# Side-chain substitutions in a minibinder for a bacterial S9 peptidase

The target was a bacterial peptidase S9 prolyl oligopeptidase catalytic domain-containing protein.

Target sequence: MPCIAVESFRWAVENNSWQSRIGTVQTAFDDAAKDSGIAQPGADFVHTFYARVAPGLDRQFDGPSMVPLIAPRPLLAINGEIDPRTPLPGLQLCADATRAAYQAAGANDKFVLRIQPATGHKVLPESLTMAREWFVRWLKP

Starting binder sequence: STPEEIDKFFEALFDAAENGEVNDKEIAERILKLLEKLHKKGELSIVDGAFIAYVASSFDLGPYTLIIYDKVEELLN

This is the structural model for those sequences.
């Protein structure tokens, strides 16, 4: 079961905060830029790249559109406050839309977001404990 | 205990990743070895398998994440 990213790809591109997320597919991105003759890719090329490899990712398939559709299934999201891959404003846009959907479904206790203070791209020990308790709660009969 | 072993494993792995000491392939390989180790010992519960898969996804390992998911399903079935 893949973990769904609580983030906004659109926000990140529009606010020059896409570089760390693109870093997770850097080779493919660099190859695409070279094939397109672009030496210094910017936000316009990032949009082109996403449109090519994941059409709609920054629109109807962006986090704020997709993550709310998980409701009412149990969802735990753990993010670092300063993780450059998930800039906080885009994370919050996604979280707000998701919370609204869980509220509308009467399932407020099934969506939990843990934003780890002053933490980058890692999961702290206390968040590991939280995740284990989450799975014990929802997976054991 | 098994939960303590898993938690210490991930704490060390996140630190190594943060320090640039391992790449995505090496991260995935270490997680796969943990799964095999626990399975051989008869200590890989459904809850622990799900937990390991969940935490593995937070590393952003691209295609390696799917390999880890497949391994968890294999070992629990």

All structures and binding effects described here were predicted by computation, and none was measured.

## Step 1: Positions 7 and 58

Changing binder aspartate 7 to asparagine and serine 58 to glycine was predicted to be beneficial. In helix 1, Asn7 gave up a salt bridge to target Arg132 and only grazed that area, while binder Pro3 lost its backbone hydrogen bond to the same arginine. In helix 3, Gly58 kept the backbone hydrogen bond to target His121, and binder Tyr54 gained packing against target Cys3. Removing the serine side chain may have allowed a closer fit, although neither substitution was tested alone. This design became the reference.

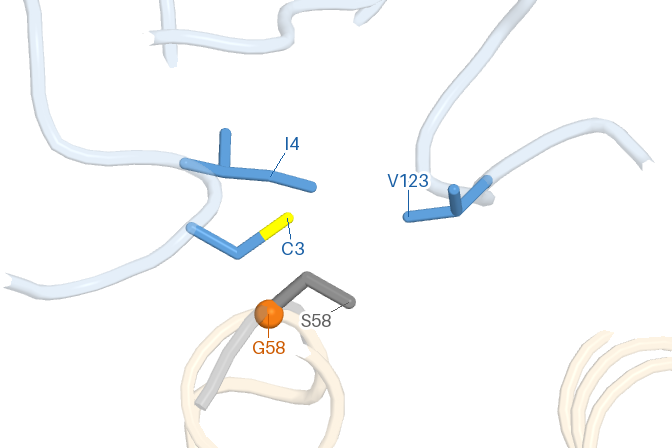
Serine 58 to glycine near target Cys3, Ile4 and Val123, with the old side chain gray, the new one orange and target residues blue. Here and below, any dashes link polar atoms that lie close in one sampled model; the text follows the consensus of the predictions, so the two can differ.

## Step 2: Positions 59 and 69

The calculation strongly disfavored binder phenylalanine 59 to lysine with tyrosine 69 to isoleucine, and the pair was dropped. No reliable binding arrangement emerged. Phe59 had only brushed target Arg85 and His121, and Tyr69 target Pro2, so lost contacts explained little. A positive charge near Arg85 may have been unwelcome.

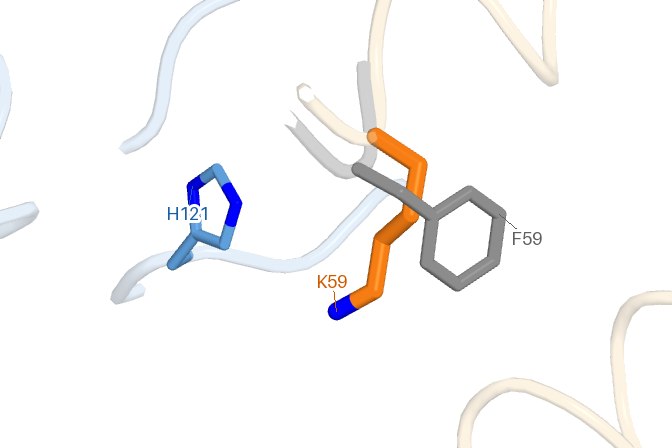
Phenylalanine 59 to lysine beside target His121.

## Step 3: Positions 57 and 60

Binder serine 57 to isoleucine and aspartate 60 to glutamine were together predicted to be very harmful. The binder's placement became uncertain, and the reference stood. Ser57 had hydrogen-bonded to the backbone of target Cys3, while Asp60, in a loop, had formed salt bridges with target Arg21 and Arg85. Isoleucine has no hydroxyl and glutamine no charge, so neither could reproduce those interactions.

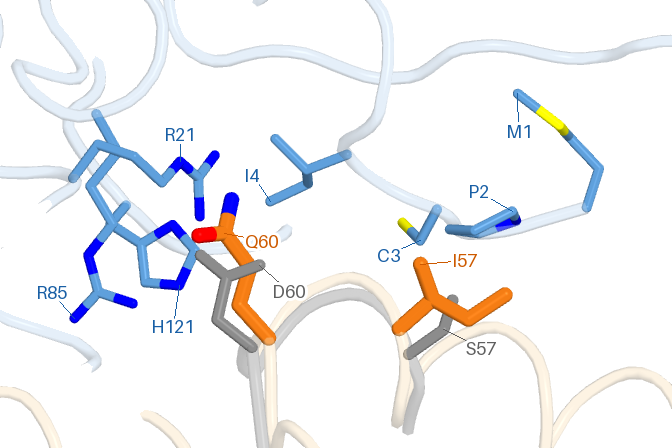
Serine 57 to isoleucine and aspartate 60 to glutamine, overlaid near target Cys3, Arg21, Arg85 and His121.

## Step 4: Positions 7 and 69

Substituting binder asparagine 7 to tyrosine and tyrosine 69 to tryptophan was predicted to destabilize the complex greatly, and neither was kept. The modelled binder sat differently, with Tyr7 against target Ile70 and Arg73, and Trp69 against target Ala54 and Leu57. Both positions had previously made only faint contact, and the larger side chains may have fitted the original site poorly.

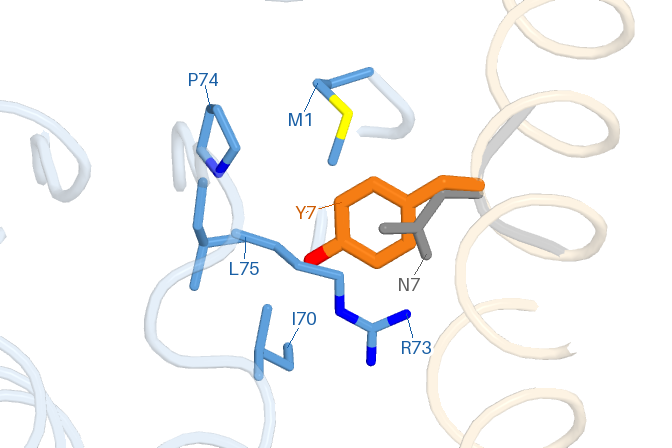
Asparagine 7 to tyrosine near target Ile70 and Arg73, with the reference overlaid on the variant.

## Step 5: Positions 51 and 60

Binder phenylalanine 51 to valine with aspartate 60 to asparagine was predicted to be deleterious, leaving the reference unchanged. Phe51 had covered target Leu128, Ala131 and Arg132, whereas the shorter valine met Arg132 and Phe135. Asn60 lost both salt bridges despite resembling aspartate in shape, which suggested that charge mattered there. Binder Tyr54 also lost its packing on target Leu76.

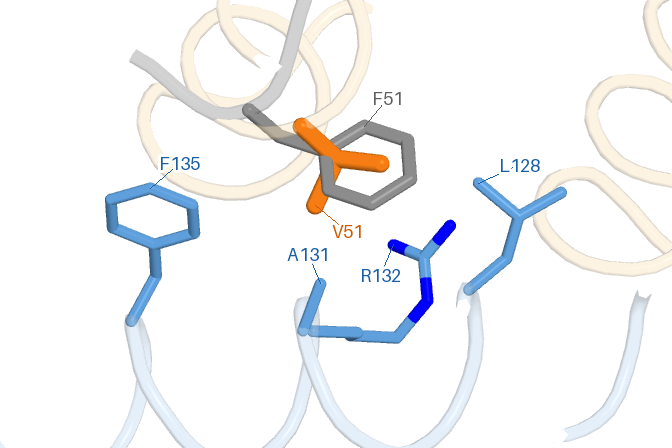
Phenylalanine 51 to valine among target Leu128, Ala131, Arg132 and Phe135.

## Step 6: Positions 7 and 58

Binder asparagine 7 to tryptophan and glycine 58 to leucine were heavily disfavored by the calculation and discarded. The model could not place this variant with confidence. Gly58 had approached target His121 closely enough for a backbone hydrogen bond, and Asn7 had lain near target Leu128, Thr129 and Arg132. Added bulk could have crowded either spot.

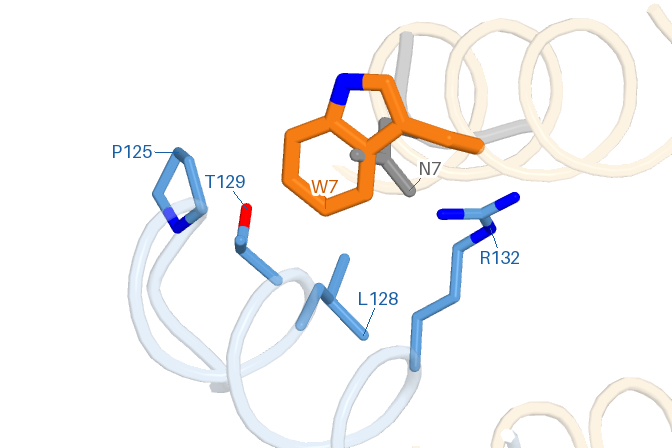
Asparagine 7 to tryptophan near target Pro125, Leu128, Thr129 and Arg132.

## Step 7: Positions 54 and 57

A large deleterious effect was predicted for binder tyrosine 54 to leucine with serine 57 to methionine, so the reference stayed. No dependable complex was found. Tyr54 had rested against target Cys3, Leu76, Ile78, Ala131 and Phe135 and hydrogen-bonded to the Leu76 backbone. Leucine lacks both the broad ring and the hydroxyl, and methionine could not replace the hydrogen bond of Ser57.

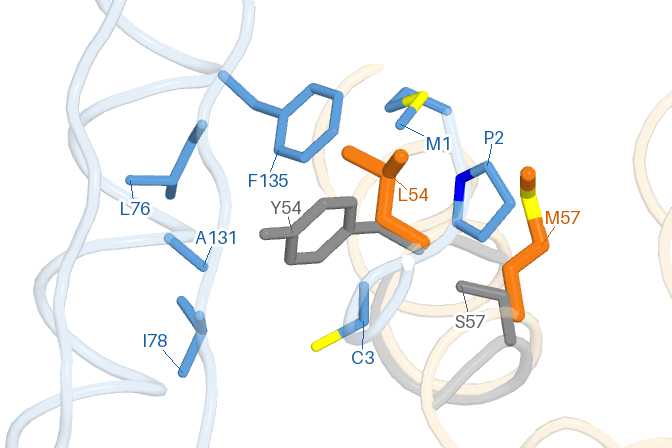
Tyrosine 54 to leucine and serine 57 to methionine, overlaid near target Cys3, Leu76, Ile78 and Phe135.

## Step 8: Positions 46 and 51

Binder isoleucine 46 to lysine and phenylalanine 51 to leucine were predicted to stabilize the complex, and both entered the reference. Ile46 had made no lasting contact, whereas lysine lightly reached target Leu139, Lys140 and Pro141. Leu51 stayed on target Ala131 and Arg132 but released Leu128, against which binder Asn7 now packed. Binder Val47 gained target Val136, and binder Tyr69 gained target Pro2. Helix 3 may have settled better around the smaller leucine, though the lysine could equally have contributed.

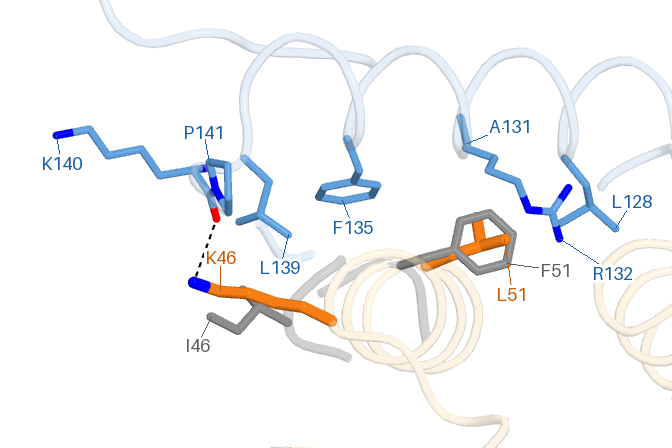
Isoleucine 46 to lysine and phenylalanine 51 to leucine along target Leu128, Ala131, Arg132, Leu139 and Lys140.

## Step 9: Positions 47 and 69

The calculation disfavored binder valine 47 to leucine with tyrosine 69 to valine, and neither was retained. Leu47 added target Phe135 to its contact with Val136, but the short Val69, in helix 4, no longer reached target Pro2. The extra hydrophobic contact did not bring a better result for the pair.

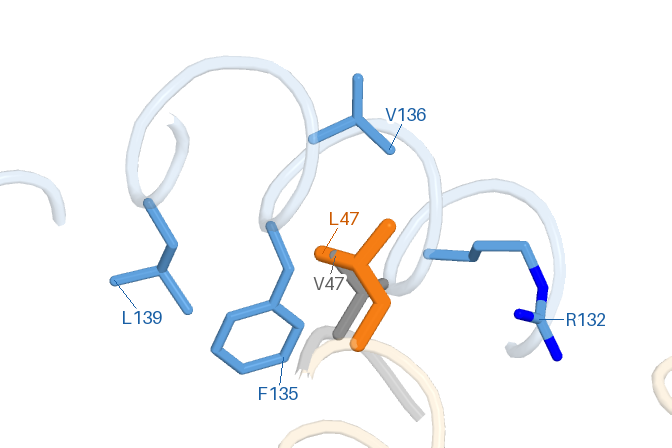
Valine 47 to leucine beside target Arg132, Phe135, Val136 and Leu139.

## Step 10: Positions 7 and 51

Binder asparagine 7 to glutamine with leucine 51 to methionine was predicted to be severely harmful and was set aside. Gln7 touched target Pro125 as well as Leu128, but Met51 lost target Ala131. The salt bridge from binder Asp15 to target Lys122 disappeared, as did the packing of binder Tyr69. The longer side chains may have shifted the binder, but these losses seemed modest for so large an effect.

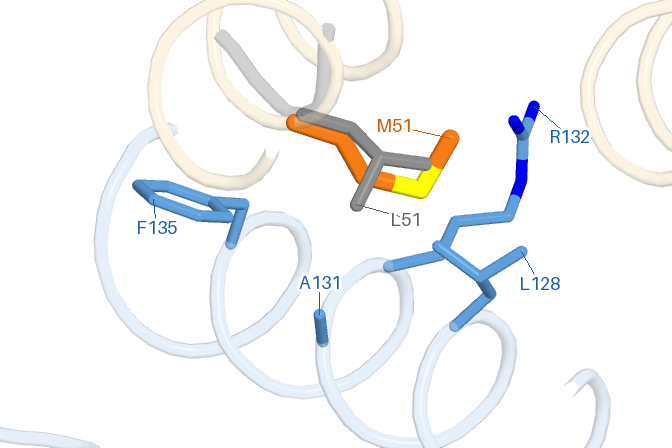
Leucine 51 to methionine near target Leu128, Ala131, Arg132 and Phe135.

## Step 11: Positions 15 and 51

Changing binder aspartate 15 to glutamate and leucine 51 to isoleucine was predicted to be strongly destabilizing, so the reference held. Glu15 kept the charge but lost the salt bridge to target Lys122. Ile51 retained target Ala131 and Arg132 and added Phe135, while binder Tyr69 again left target Pro2. Isoleucine branches near the backbone and may have suited the helix less well, but the contacts did not account for the size of the drop.

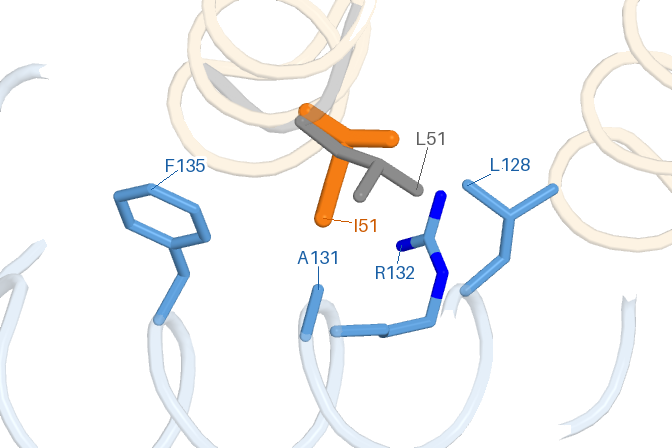
Leucine 51 to isoleucine near target Leu128, Ala131, Arg132 and Phe135.

## Step 12: Positions 6 and 10

Binder isoleucine 6 to leucine and phenylalanine 10 to glycine were sharply disfavored by the calculation and not carried forward. The binding arrangement was unresolved, although Ile6 had merely skimmed target Arg132, and Phe10 target Leu128. The damage may have been internal, since glycine in place of a large hydrophobic residue can leave a cavity and loosen a helix.

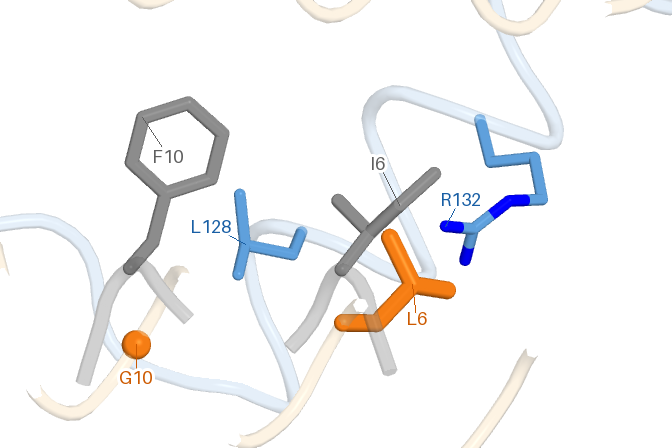
Isoleucine 6 to leucine and phenylalanine 10 to glycine, overlaid near target Leu128 and Arg132.

## Step 13: Positions 14 and 57

Binder phenylalanine 14 to glutamate with serine 57 to glycine was predicted to be roughly neutral, and the reference was kept. Glu14 still lay against target Lys122 and traded packing on Val123 for a hydrogen bond to its backbone. Gly57 lost the hydrogen bond to target Cys3. Either that bond was dispensable or the new one compensated, so its loss alone probably did not explain steps 3 and 7.

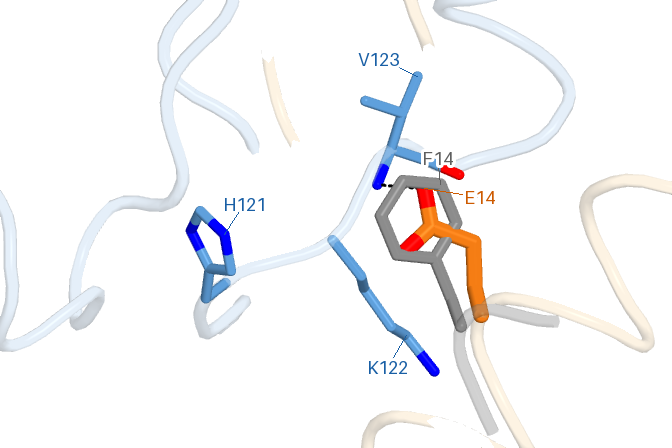
Phenylalanine 14 to glutamate beside target His121, Lys122 and Val123.

## Step 14: Positions 11 and 17

Binder glutamate 11 to glutamine and alanine 17 to glutamate were predicted to be helpful, giving a new reference. Neither helix 1 position had held a persistent contact in the previous one. Gln11, whose amide can donate a hydrogen bond, bonded to the backbone of target Val123 and packed against Pro125. Glu17 formed a salt bridge with target Arg85. Binder Asp15 lost target Lys122 and binder Tyr69 lost target Pro2, so neither contact appeared essential.

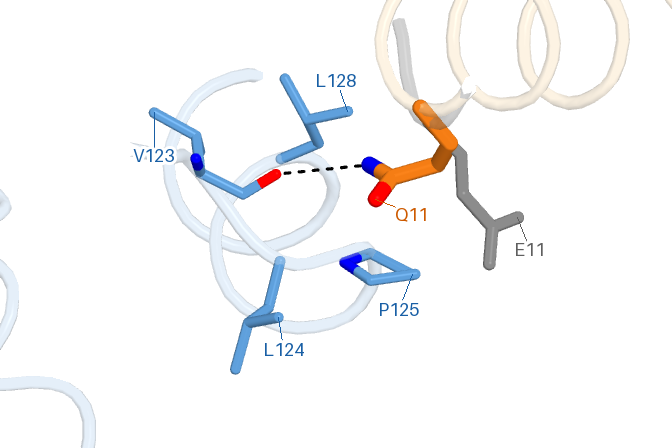
Glutamate 11 to glutamine near target Val123, Leu124, Pro125 and Leu128.

## Step 15: Positions 28 and 33

Binder alanine 28 to methionine and lysine 33 to glutamate were predicted to be harmless but offered no clear gain, and were not adopted. Both lay in helix 2 and had no stable contact with the target before or after, which probably explained the tolerance.

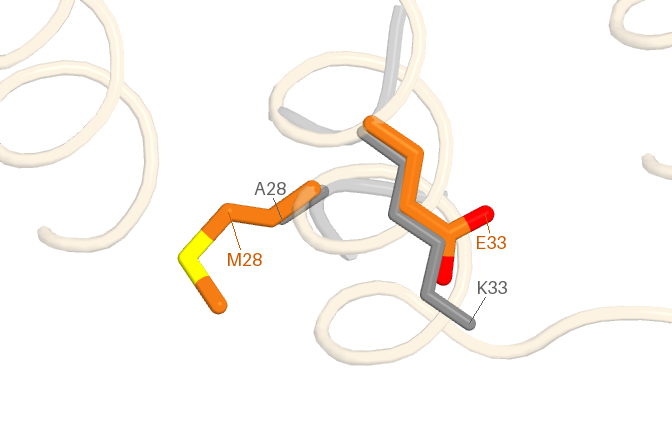
Alanine 28 to methionine and lysine 33 to glutamate, with no target residue close enough to draw.

## Step 16: Positions 7 and 48

Binder asparagine 7 to phenylalanine with aspartate 48 to arginine was predicted to be highly deleterious, and the reference remained. The variant had no trustworthy placement. Asp48 had formed a salt bridge with target Arg132, which an arginine would be expected to repel. Phenylalanine also put a large ring where Asn7 had fitted against target Pro125 and Leu128.

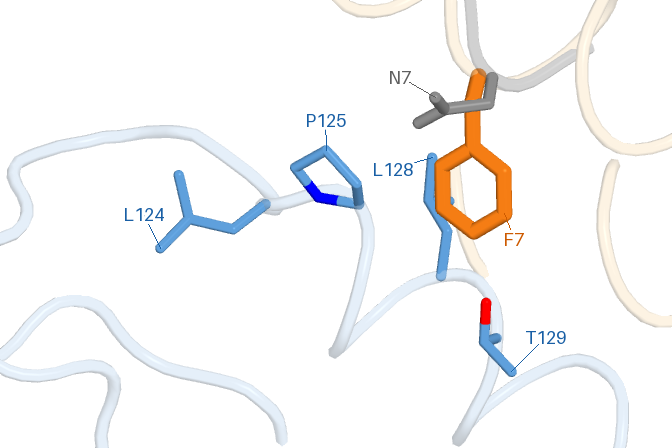
Asparagine 7 to phenylalanine, overlaid near target Leu124, Pro125, Leu128 and Thr129.

## What the predictions favored

The best design came from step 14 and carried Asn7, Gln11, Glu17, Lys46, Leu51 and Gly58. The calculation favored it far above the start and modelled its interface with confidence.

Final binder sequence: STPEEINKFFQALFDAEENGEVNDKEIAERILKLLEKLHKKGELSKVDGALIAYVASGFDLGPYTLIIYDKVEELLN

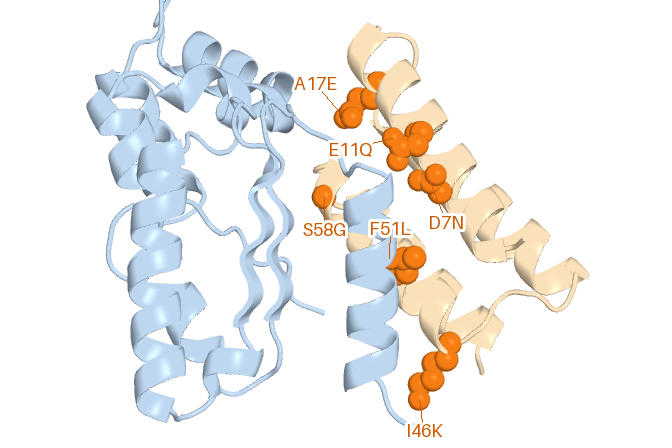
The final complex, with the target pale blue, the binder pale orange and side chains that differ from the start as orange spheres.

Because substitutions came in pairs, preferences at single positions remained inferences. The predictions favored a hydrophobic face on binder helix 3, with Val47, Ala50 and Leu51 against the target helix bearing Ala131, Arg132, Phe135 and Val136. Beside them, binder Tyr54 supplied a ring and a hydrogen bond at target Leu76. At the edge, binder Lys46 packed on target Leu139 and bonded to the Lys140 backbone.

Acidic side chains were favored opposite the target's arginines: binder Asp48 at Arg132, Asp60 at Arg21 and Arg85, and Glu17 at Arg85. Binder helix 1 suited a compact Asn7 against target Pro125 and Leu128, and a hydrogen bond donor, Gln11, at the target Val123 backbone. Small residues suited binder positions 57 and 58.

The calculation disfavored variants with larger side chains at binder positions 7, 57 or 58, with valine, isoleucine or methionine at 51, without the aromatic rings at 10, 54, 59 or 69, or without the negative charge at 48 or 60.